# Designing an antibody Fv against a bacterial DUF5615 domain-containing protein

Our target is a bacterial DUF5615 domain-containing protein: MQFLTDQDVYQSTINYLKNLGHNVIRAKDIGFERASDNEILQRAAKDQRILITRDKDFGALTFVTHINSSGIILLRIAPDTLNSVHEELSRFLNEHSNDNFKNCFIVIEPGRHRIRTSR

Our starting Fv, numbered sequentially along each chain: VH: QVQLQQSGAELMKPGASVKISCKATGYTFINSIMAWVKQRPGHGLEWIGEIEVFMGETNYNEKFKGKATFTADTSSNTAYMQLSSLTSEDSAVYYCARSDFFDPDDIYWGQGTTLTVSS VL: DIQMTQTTSSLSASLGDRVTISCRASQDIKYNLNWYQQKPDGTVKLLIYYASNLKSGVPSRFSGSGSGTDYSLTISNLEQEDIATYFCQQDLKSPYTFGGGTKLEIK

Co-folded model of the target and the binder:
Amino acid sequence: MQFLTDQDVYQSTINYLKNLGHNVIRAKDIGFERASDNEILQRAAKDQRILITRDKDFGALTFVTHINSSGIILLRIAPDTLNSVHEELSRFLNEHSNDNFKNCFIVIEPGRHRIRTSR
Amino acid sequence: QVQLQQSGAELMKPGASVKISCKATGYTFINSIMAWVKQRPGHGLEWIGEIEVFMGETNYNEKFKGKATFTADTSSNTAYMQLSSLTSEDSAVYYCARSDFFDPDDIYWGQGTTLTVSS
Amino acid sequence: DIQMTQTTSSLSASLGDRVTISCRASQDIKYNLNWYQQKPDGTVKLLIYYASNLKSGVPSRFSGSGSGTDYSLTISNLEQEDIATYFCQQDLKSPYTFGGGTKLEIK
């Protein structure tokens, strides 16, 4: 799958996804190190990449902008839960390997996930 | 600021149905996950189930399937639980509890609704 | 279903004391544990989420810890307002079950 990560996503998460065989581009890799959340969201949509973030405010942003996203994954990582979140992310991606996430917002937590469509 | 106001106490006869309301103020109701919880003296707290307001999706504790039915009305920012075929075992205090889809740690409880079922 | 056990049903302590309330899950719940306070008037508030994260507005004398199947809530420097029943809840897998509660009384 094709991903764009915002500035706050851990390098260990990026490495985890790459080791699973995914194509992952960081915001800084495309000159977006200081870009706003709106600019990152629009770029991910333009490039047809699933946006990965730790920032819950992207939920509100999708209501305002009405961008047709290729999917947004919010990682909710608490202290000592990183491995559990990575395992759930992998489980989610395997279960949905043949799905597209157009206009979906996915929340990944330690051991569980939720999916919401904007329509 | 955030408030959940539940409907008042109910006195019901066996075999009847009752509908308990939970009105939310002070936040974006469409983002609500509204849970319902039963408390009887000496029995602790039982999770009845929840409704995800945006999608209209429900998830019931198997123990309460056929007993409880959840609905939500976005025009009034109110969630409802209907209890059917009442028995004395349904006598309890019932709570609604709201969380936010994008921020599940944003949990608030209503004040509770006392239901008494007696012949 | 995941069963949540609070083996201590009631606890008596003095003002200023430090108390610890335990909660055990029947399987690994991966930090998916909430702590709630129910006051005698029935009011319920979230204290702790993800096992150890303090809810905004909750006094810092409350703390949570644990992992796997074993979790605890610690209340330091007990105050009169801490008279309540404390419940744990797992929210990993539905039904999202509660512990039986621990009633805290001040001597």

Every structure and binding change here is a computer prediction, with nothing measured in the lab.

## Heavy-chain CDR1 and its neighbors

We begin with heavy-chain Asn31Ser. This mutant is predicted to bind more weakly than the running best, our starting design. Asn31 hydrogen-bonds to target Arg116, and the shorter serine may not reach, though its placement is too uncertain to say.

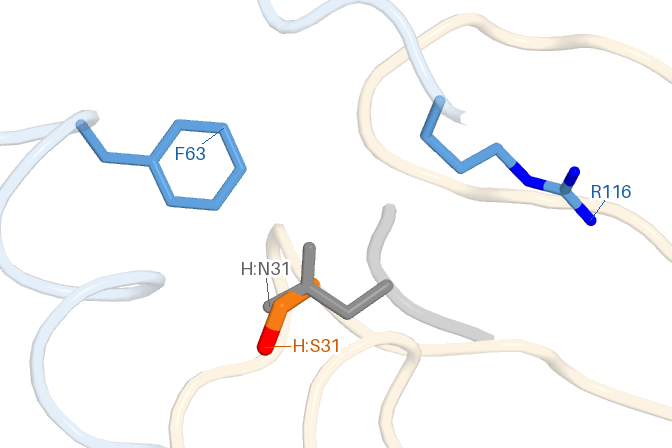
Heavy-chain Asn31Ser near target Phe63 and Arg116, with the old side chain gray, the new one orange and the target blue, as in all close-ups. Here and below, any dashes link polar atoms that lie close in one sampled model; the text counts only contacts that most of the models share.

As far as predicted binding goes, heavy-chain Ile33Phe is highly detrimental. Ile33 rests against Arg114 on a target strand. No reliable complex emerges with phenylalanine, perhaps because the ring needs more room.

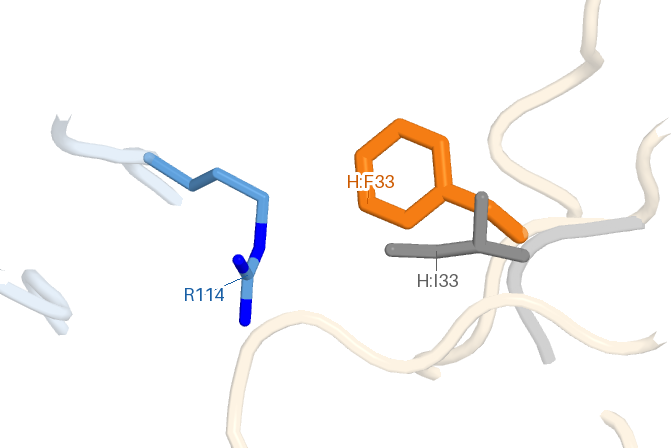
Heavy-chain Ile33Phe by target Arg114, with the mutant laid onto the earlier design's pose.

Relative to the running best, heavy-chain Asn31Val, Met55Ser and Asp105Glu together greatly weaken the predicted association. The original residues meet target Arg116, Thr117 and Arg76, respectively. Valine cannot make Asn31's side-chain hydrogen bond, serine offers less surface, and glutamate reaches farther. Without a trustworthy pose, we cannot apportion the blame.

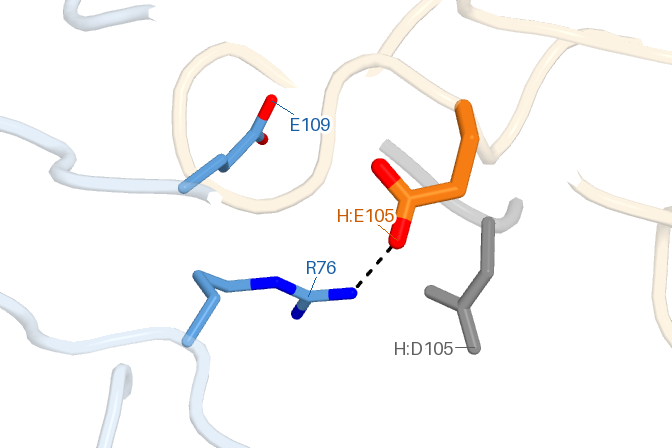
Heavy-chain Asp105Glu with target Arg76 and Glu109.

## Heavy-chain CDR2

Once heavy-chain Phe54Met is in place, the Fv is expected to bind far more loosely. Phe54 nestles among target Phe63, Arg116, Thr117 and Ser118. The mutant settles into no clear pose, which suggests that a flexible hydrophobic chain cannot stand in for a flat ring.

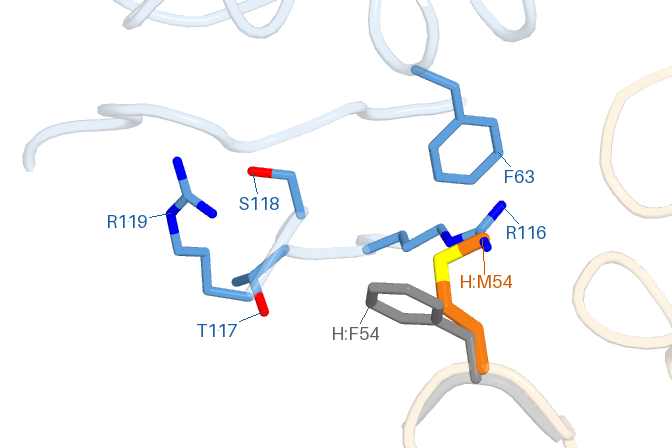
Heavy-chain Phe54Met, laid onto the earlier design's pose, with target Phe63 and Arg116 through Arg119.

With heavy-chain Phe54Tyr, the predicted association improves. The ring gives up target Thr117 but stays against Phe63, Arg116 and Ser118, and the residue now hydrogen-bonds to the backbone of Arg119. Heavy-chain Glu50 and Glu52 also gain salt bridges to target Arg114 and Arg116, respectively, while heavy-chain Phe101 loses a backbone hydrogen bond. Keeping the ring and adding a hydroxyl plausibly explains the gain. This becomes our running best.

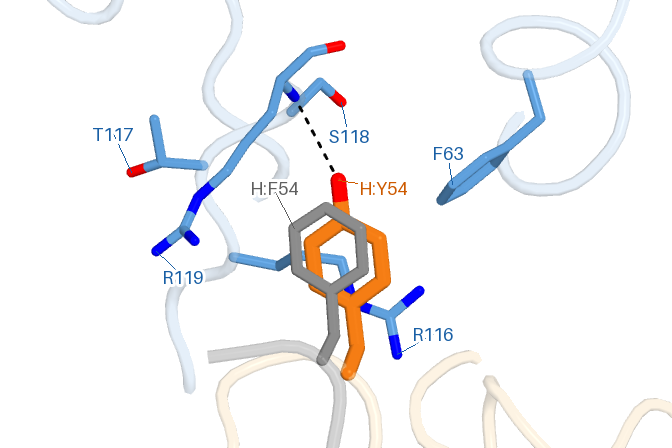
Heavy-chain Phe54Tyr with target Phe63 and Arg116 through Arg119.

## The CDR3 loop and other contacts along the target's strands

Next come heavy-chain Asp103Asn and Pro104His with light-chain Tyr31Leu, and the computed verdict is destabilizing for binding. Asn103 still touches target Lys56, but the salt bridges to Lys56 and Arg76 are gone. His104 leaves target Arg76 and adds hydrogen bonds to Glu109 and Arg112. Leu31 only grazes target Asp80 and Thr81, where tyrosine lay snugly. The losses seem to outweigh the new bonds, though we cannot separate the three mutations.

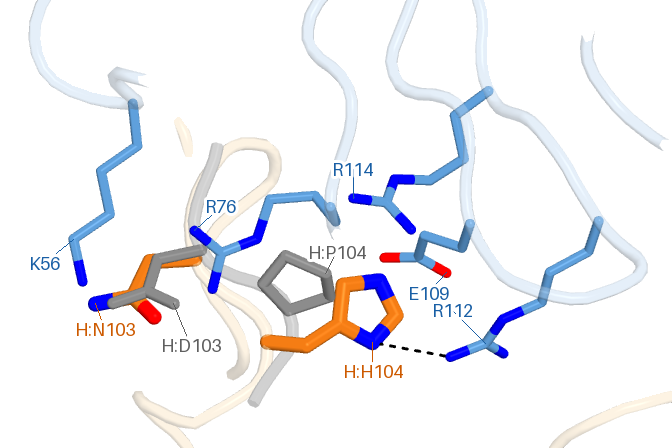
Heavy-chain Pro104His and Asp103Asn with target Lys56, Arg76, Glu109, Arg112 and Arg114.

Now take heavy-chain Phe101Tyr with light-chain Tyr31Ile and Tyr50Ile. This mutant is predicted to bind much more weakly than the running best. Three aromatic contacts change at once: Phe101 on target Val107 and Arg114 through Arg116, Tyr31 on target Asp80 and Thr81, and Tyr50 on target Ala78 and Pro110, with a hydrogen bond to Glu109. The added hydroxyl or either missing ring could be responsible, and there is no dependable structure to consult.

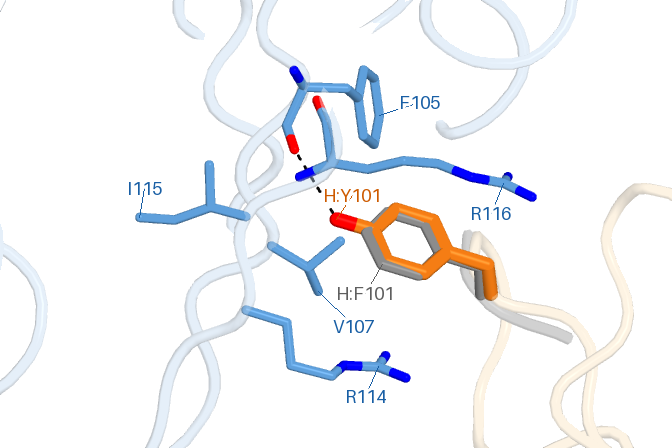
Heavy-chain Phe101Tyr with target Phe105, Val107 and Arg114 through Arg116.

For predicted binding, heavy-chain Tyr54Thr is very harmful. The complex is left uncertain, but threonine is probably too small to span target Phe63, Arg116 and Ser118 or to reach Arg119. Alongside the methionine result, this argues for a ring here.

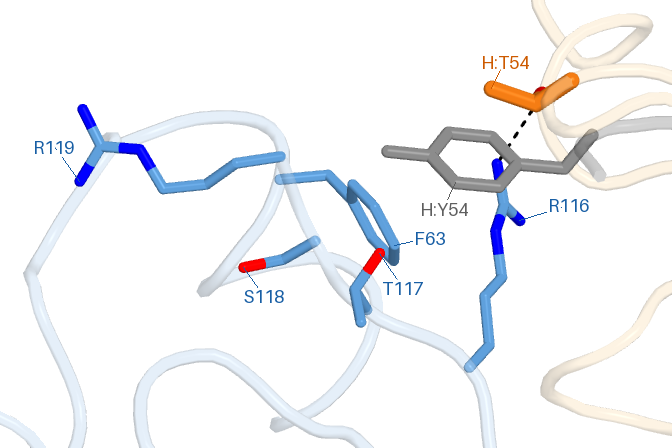
Heavy-chain Tyr54Thr with target Phe63 and Arg116 through Arg119.

Compared with the running best, heavy-chain Pro104Leu weakens the modelled association. Proline sits against target Arg76 and Glu109, whereas leucine leans on Arg114. Heavy-chain Ile33 loses that same arginine, and light-chain Tyr31 loses target Asp80 and Thr81. Proline's compact, rigid ring may hold CDR3 in a shape that suits the other loops.

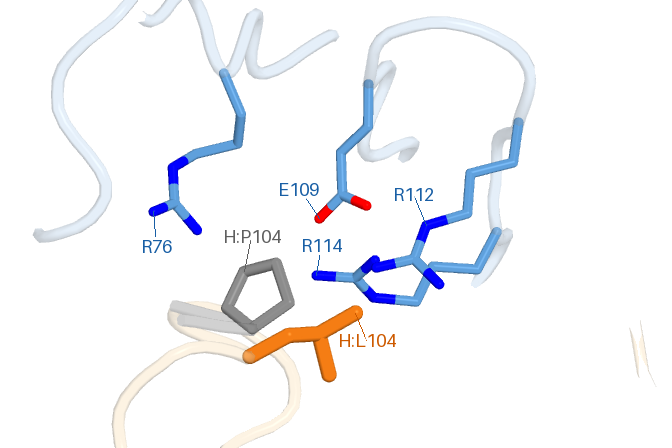
Heavy-chain Pro104Leu with target Arg76, Glu109, Arg112 and Arg114.

Once we introduce heavy-chain Asp105Gln, the Fv is expected to bind more tightly. A salt bridge to target Arg76 becomes a hydrogen bond. Meanwhile, the backbone of heavy-chain Ile30 bonds to target Arg116, and heavy-chain Pro104 reaches target Val107. Why give up a charge? Heavy-chain Asp103 already pairs with that arginine, and target Glu109 is nearby, so a neutral amide may ease repulsion. We carry Gln105 forward.

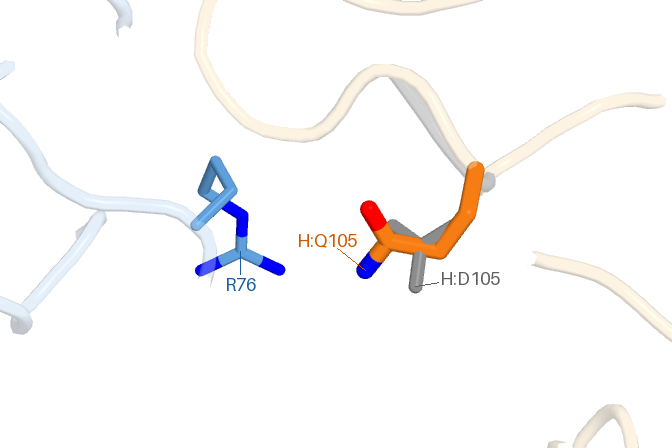
Heavy-chain Asp105Gln with target Arg76.

With heavy-chain Asp103Gly, the predicted association deteriorates sharply. The aspartate has been the partner of target Lys56 and Arg76, while glycine merely brushes Arg76, Glu109 and Arg114. Some contacts appear elsewhere, but heavy-chain Ile33 and Glu50 both let go of target Arg114. As the earlier mutant containing Asn103 also hints, the charge probably matters, and glycine may loosen the loop besides.

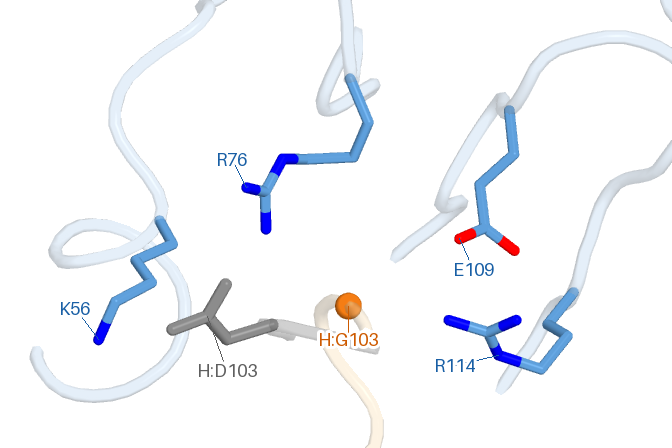
Heavy-chain Asp103Gly with target Lys56, Arg76, Glu109 and Arg114.

## The light chain and the target's loops

Our next change is light-chain Asn32Trp, and the computed verdict is strongly destabilizing. Tryptophan keeps the hydrogen bond to the backbone of target Pro110 and adds contact with Glu109, Pro110 and Arg112. Yet heavy-chain Glu50, Met55 and Pro104 lose target Arg114, Thr117 and Arg76, respectively. The bulky ring may shift the whole Fv, so more local contact need not mean a better interface.

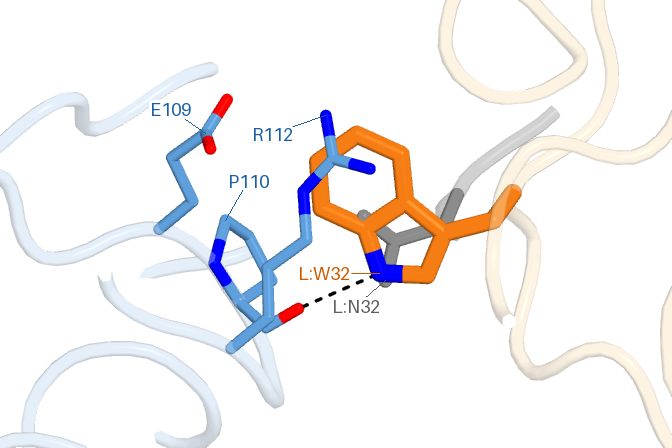
Light-chain Asn32Trp with target Glu109, Pro110 and Arg112.

Now we test heavy-chain Asn31Asp with light-chain Asn53Ile and Asp91Glu. This mutant is predicted to bind more strongly than the running best. Asp31 turns the hydrogen bond with target Arg116 into a salt bridge. Ile53 settles onto target Ala78 and Pro79, a nonpolar patch that asparagine scarcely reaches. Glu91 keeps a backbone hydrogen bond to target Arg112 but loses the salt bridge and close packing there. The first two changes look chemically favorable, but the credit belongs to the set, and we keep all three.

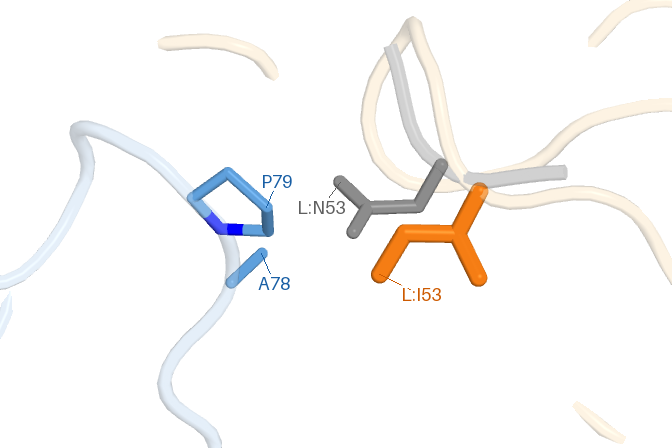
Light-chain Asn53Ile with target Ala78 and Pro79.

## The heavy chain around target Arg116

Where predicted binding is concerned, heavy-chain Glu52Gln is detrimental. By now Glu52 only skims target Arg116, and glutamine makes no lasting contact. Heavy-chain Met55 also loses its hold on target Arg116 and Arg119. A negative charge may help here even without a close salt bridge.

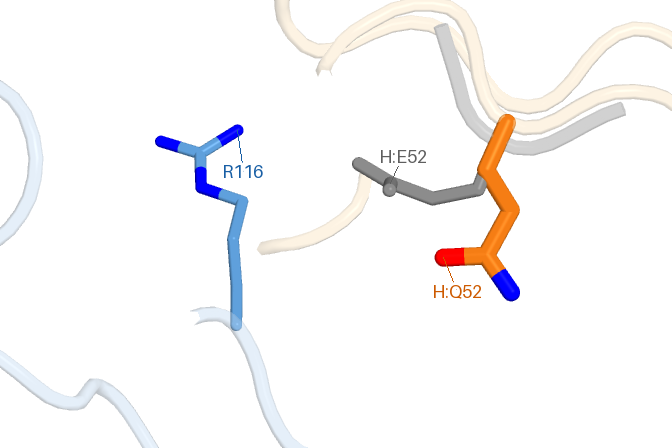
Heavy-chain Glu52Gln with target Arg116.

Relative to the running best, heavy-chain Asp31Gly weakens the predicted association. The salt bridge to target Arg116 dwindles to a faint touch, and despite new contacts elsewhere, heavy-chain Ile33 and Glu50 lose target Arg114. Together with the serine result, this suggests that position 31 needs a polar group able to reach Arg116.

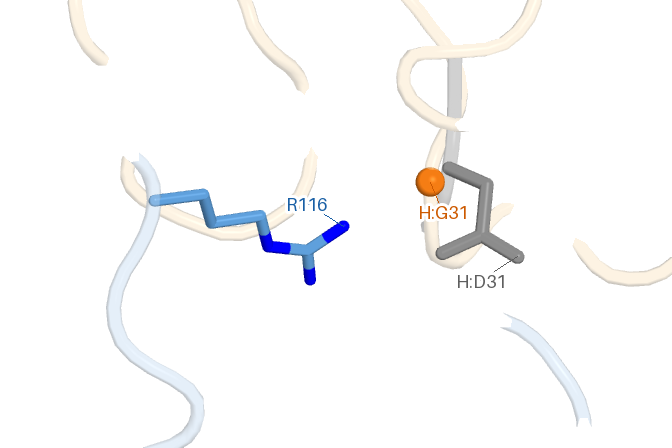
Heavy-chain Asp31Gly with target Arg116.

## The whole interface

The best design overall carries heavy-chain Asn31Asp, Phe54Tyr and Asp105Gln with light-chain Asn53Ile and Asp91Glu. It is predicted to bind far better than the start, with a confidently modelled interface.

Here is its sequence: VH: QVQLQQSGAELMKPGASVKISCKATGYTFIDSIMAWVKQRPGHGLEWIGEIEVYMGETNYNEKFKGKATFTADTSSNTAYMQLSSLTSEDSAVYYCARSDFFDPQDIYWGQGTTLTVSS VL: DIQMTQTTSSLSASLGDRVTISCRASQDIKYNLNWYQQKPDGTVKLLIYYASILKSGVPSRFSGSGSGTDYSLTISNLEQEDIATYFCQQELKSPYTFGGGTKLEIK

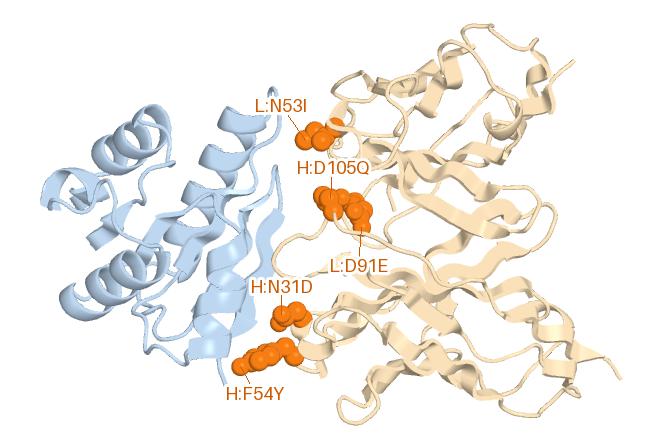
The final complex, with the target pale blue, the binder pale orange and the side chains that differ from the start as orange spheres.

So what does this target want? The predictions favor acidic partners for its arginines: heavy-chain Asp31 for Arg116, Glu50 for Arg114 and Asp103 for Arg76, with Glu52 in support. At heavy-chain 105 they prefer neutral glutamine, which ends up hydrogen-bonded to target Glu109.

They also favor a ring at heavy-chain 54, with tyrosine the best of those tried, against target Phe63 and the tail from Arg116 onward. Heavy-chain Phe101 and Phe102 cover the target's strands and the helix beside them. Light-chain Tyr31, Tyr50 and Ile53 cover the stretch from target Ala78 to Thr81, while light-chain Asn32, Glu91 and Leu92 hold the turn from target Pro110 to Arg112. Of these heavy-chain phenylalanines and light-chain contacts, only Asn32 is tested alone, so the rest are less certain.

Finally, the predictions argue against large rings at heavy-chain 33 or light-chain 32, against replacing heavy-chain Pro104, and against stripping the charge from heavy-chain 31, 52 or 103.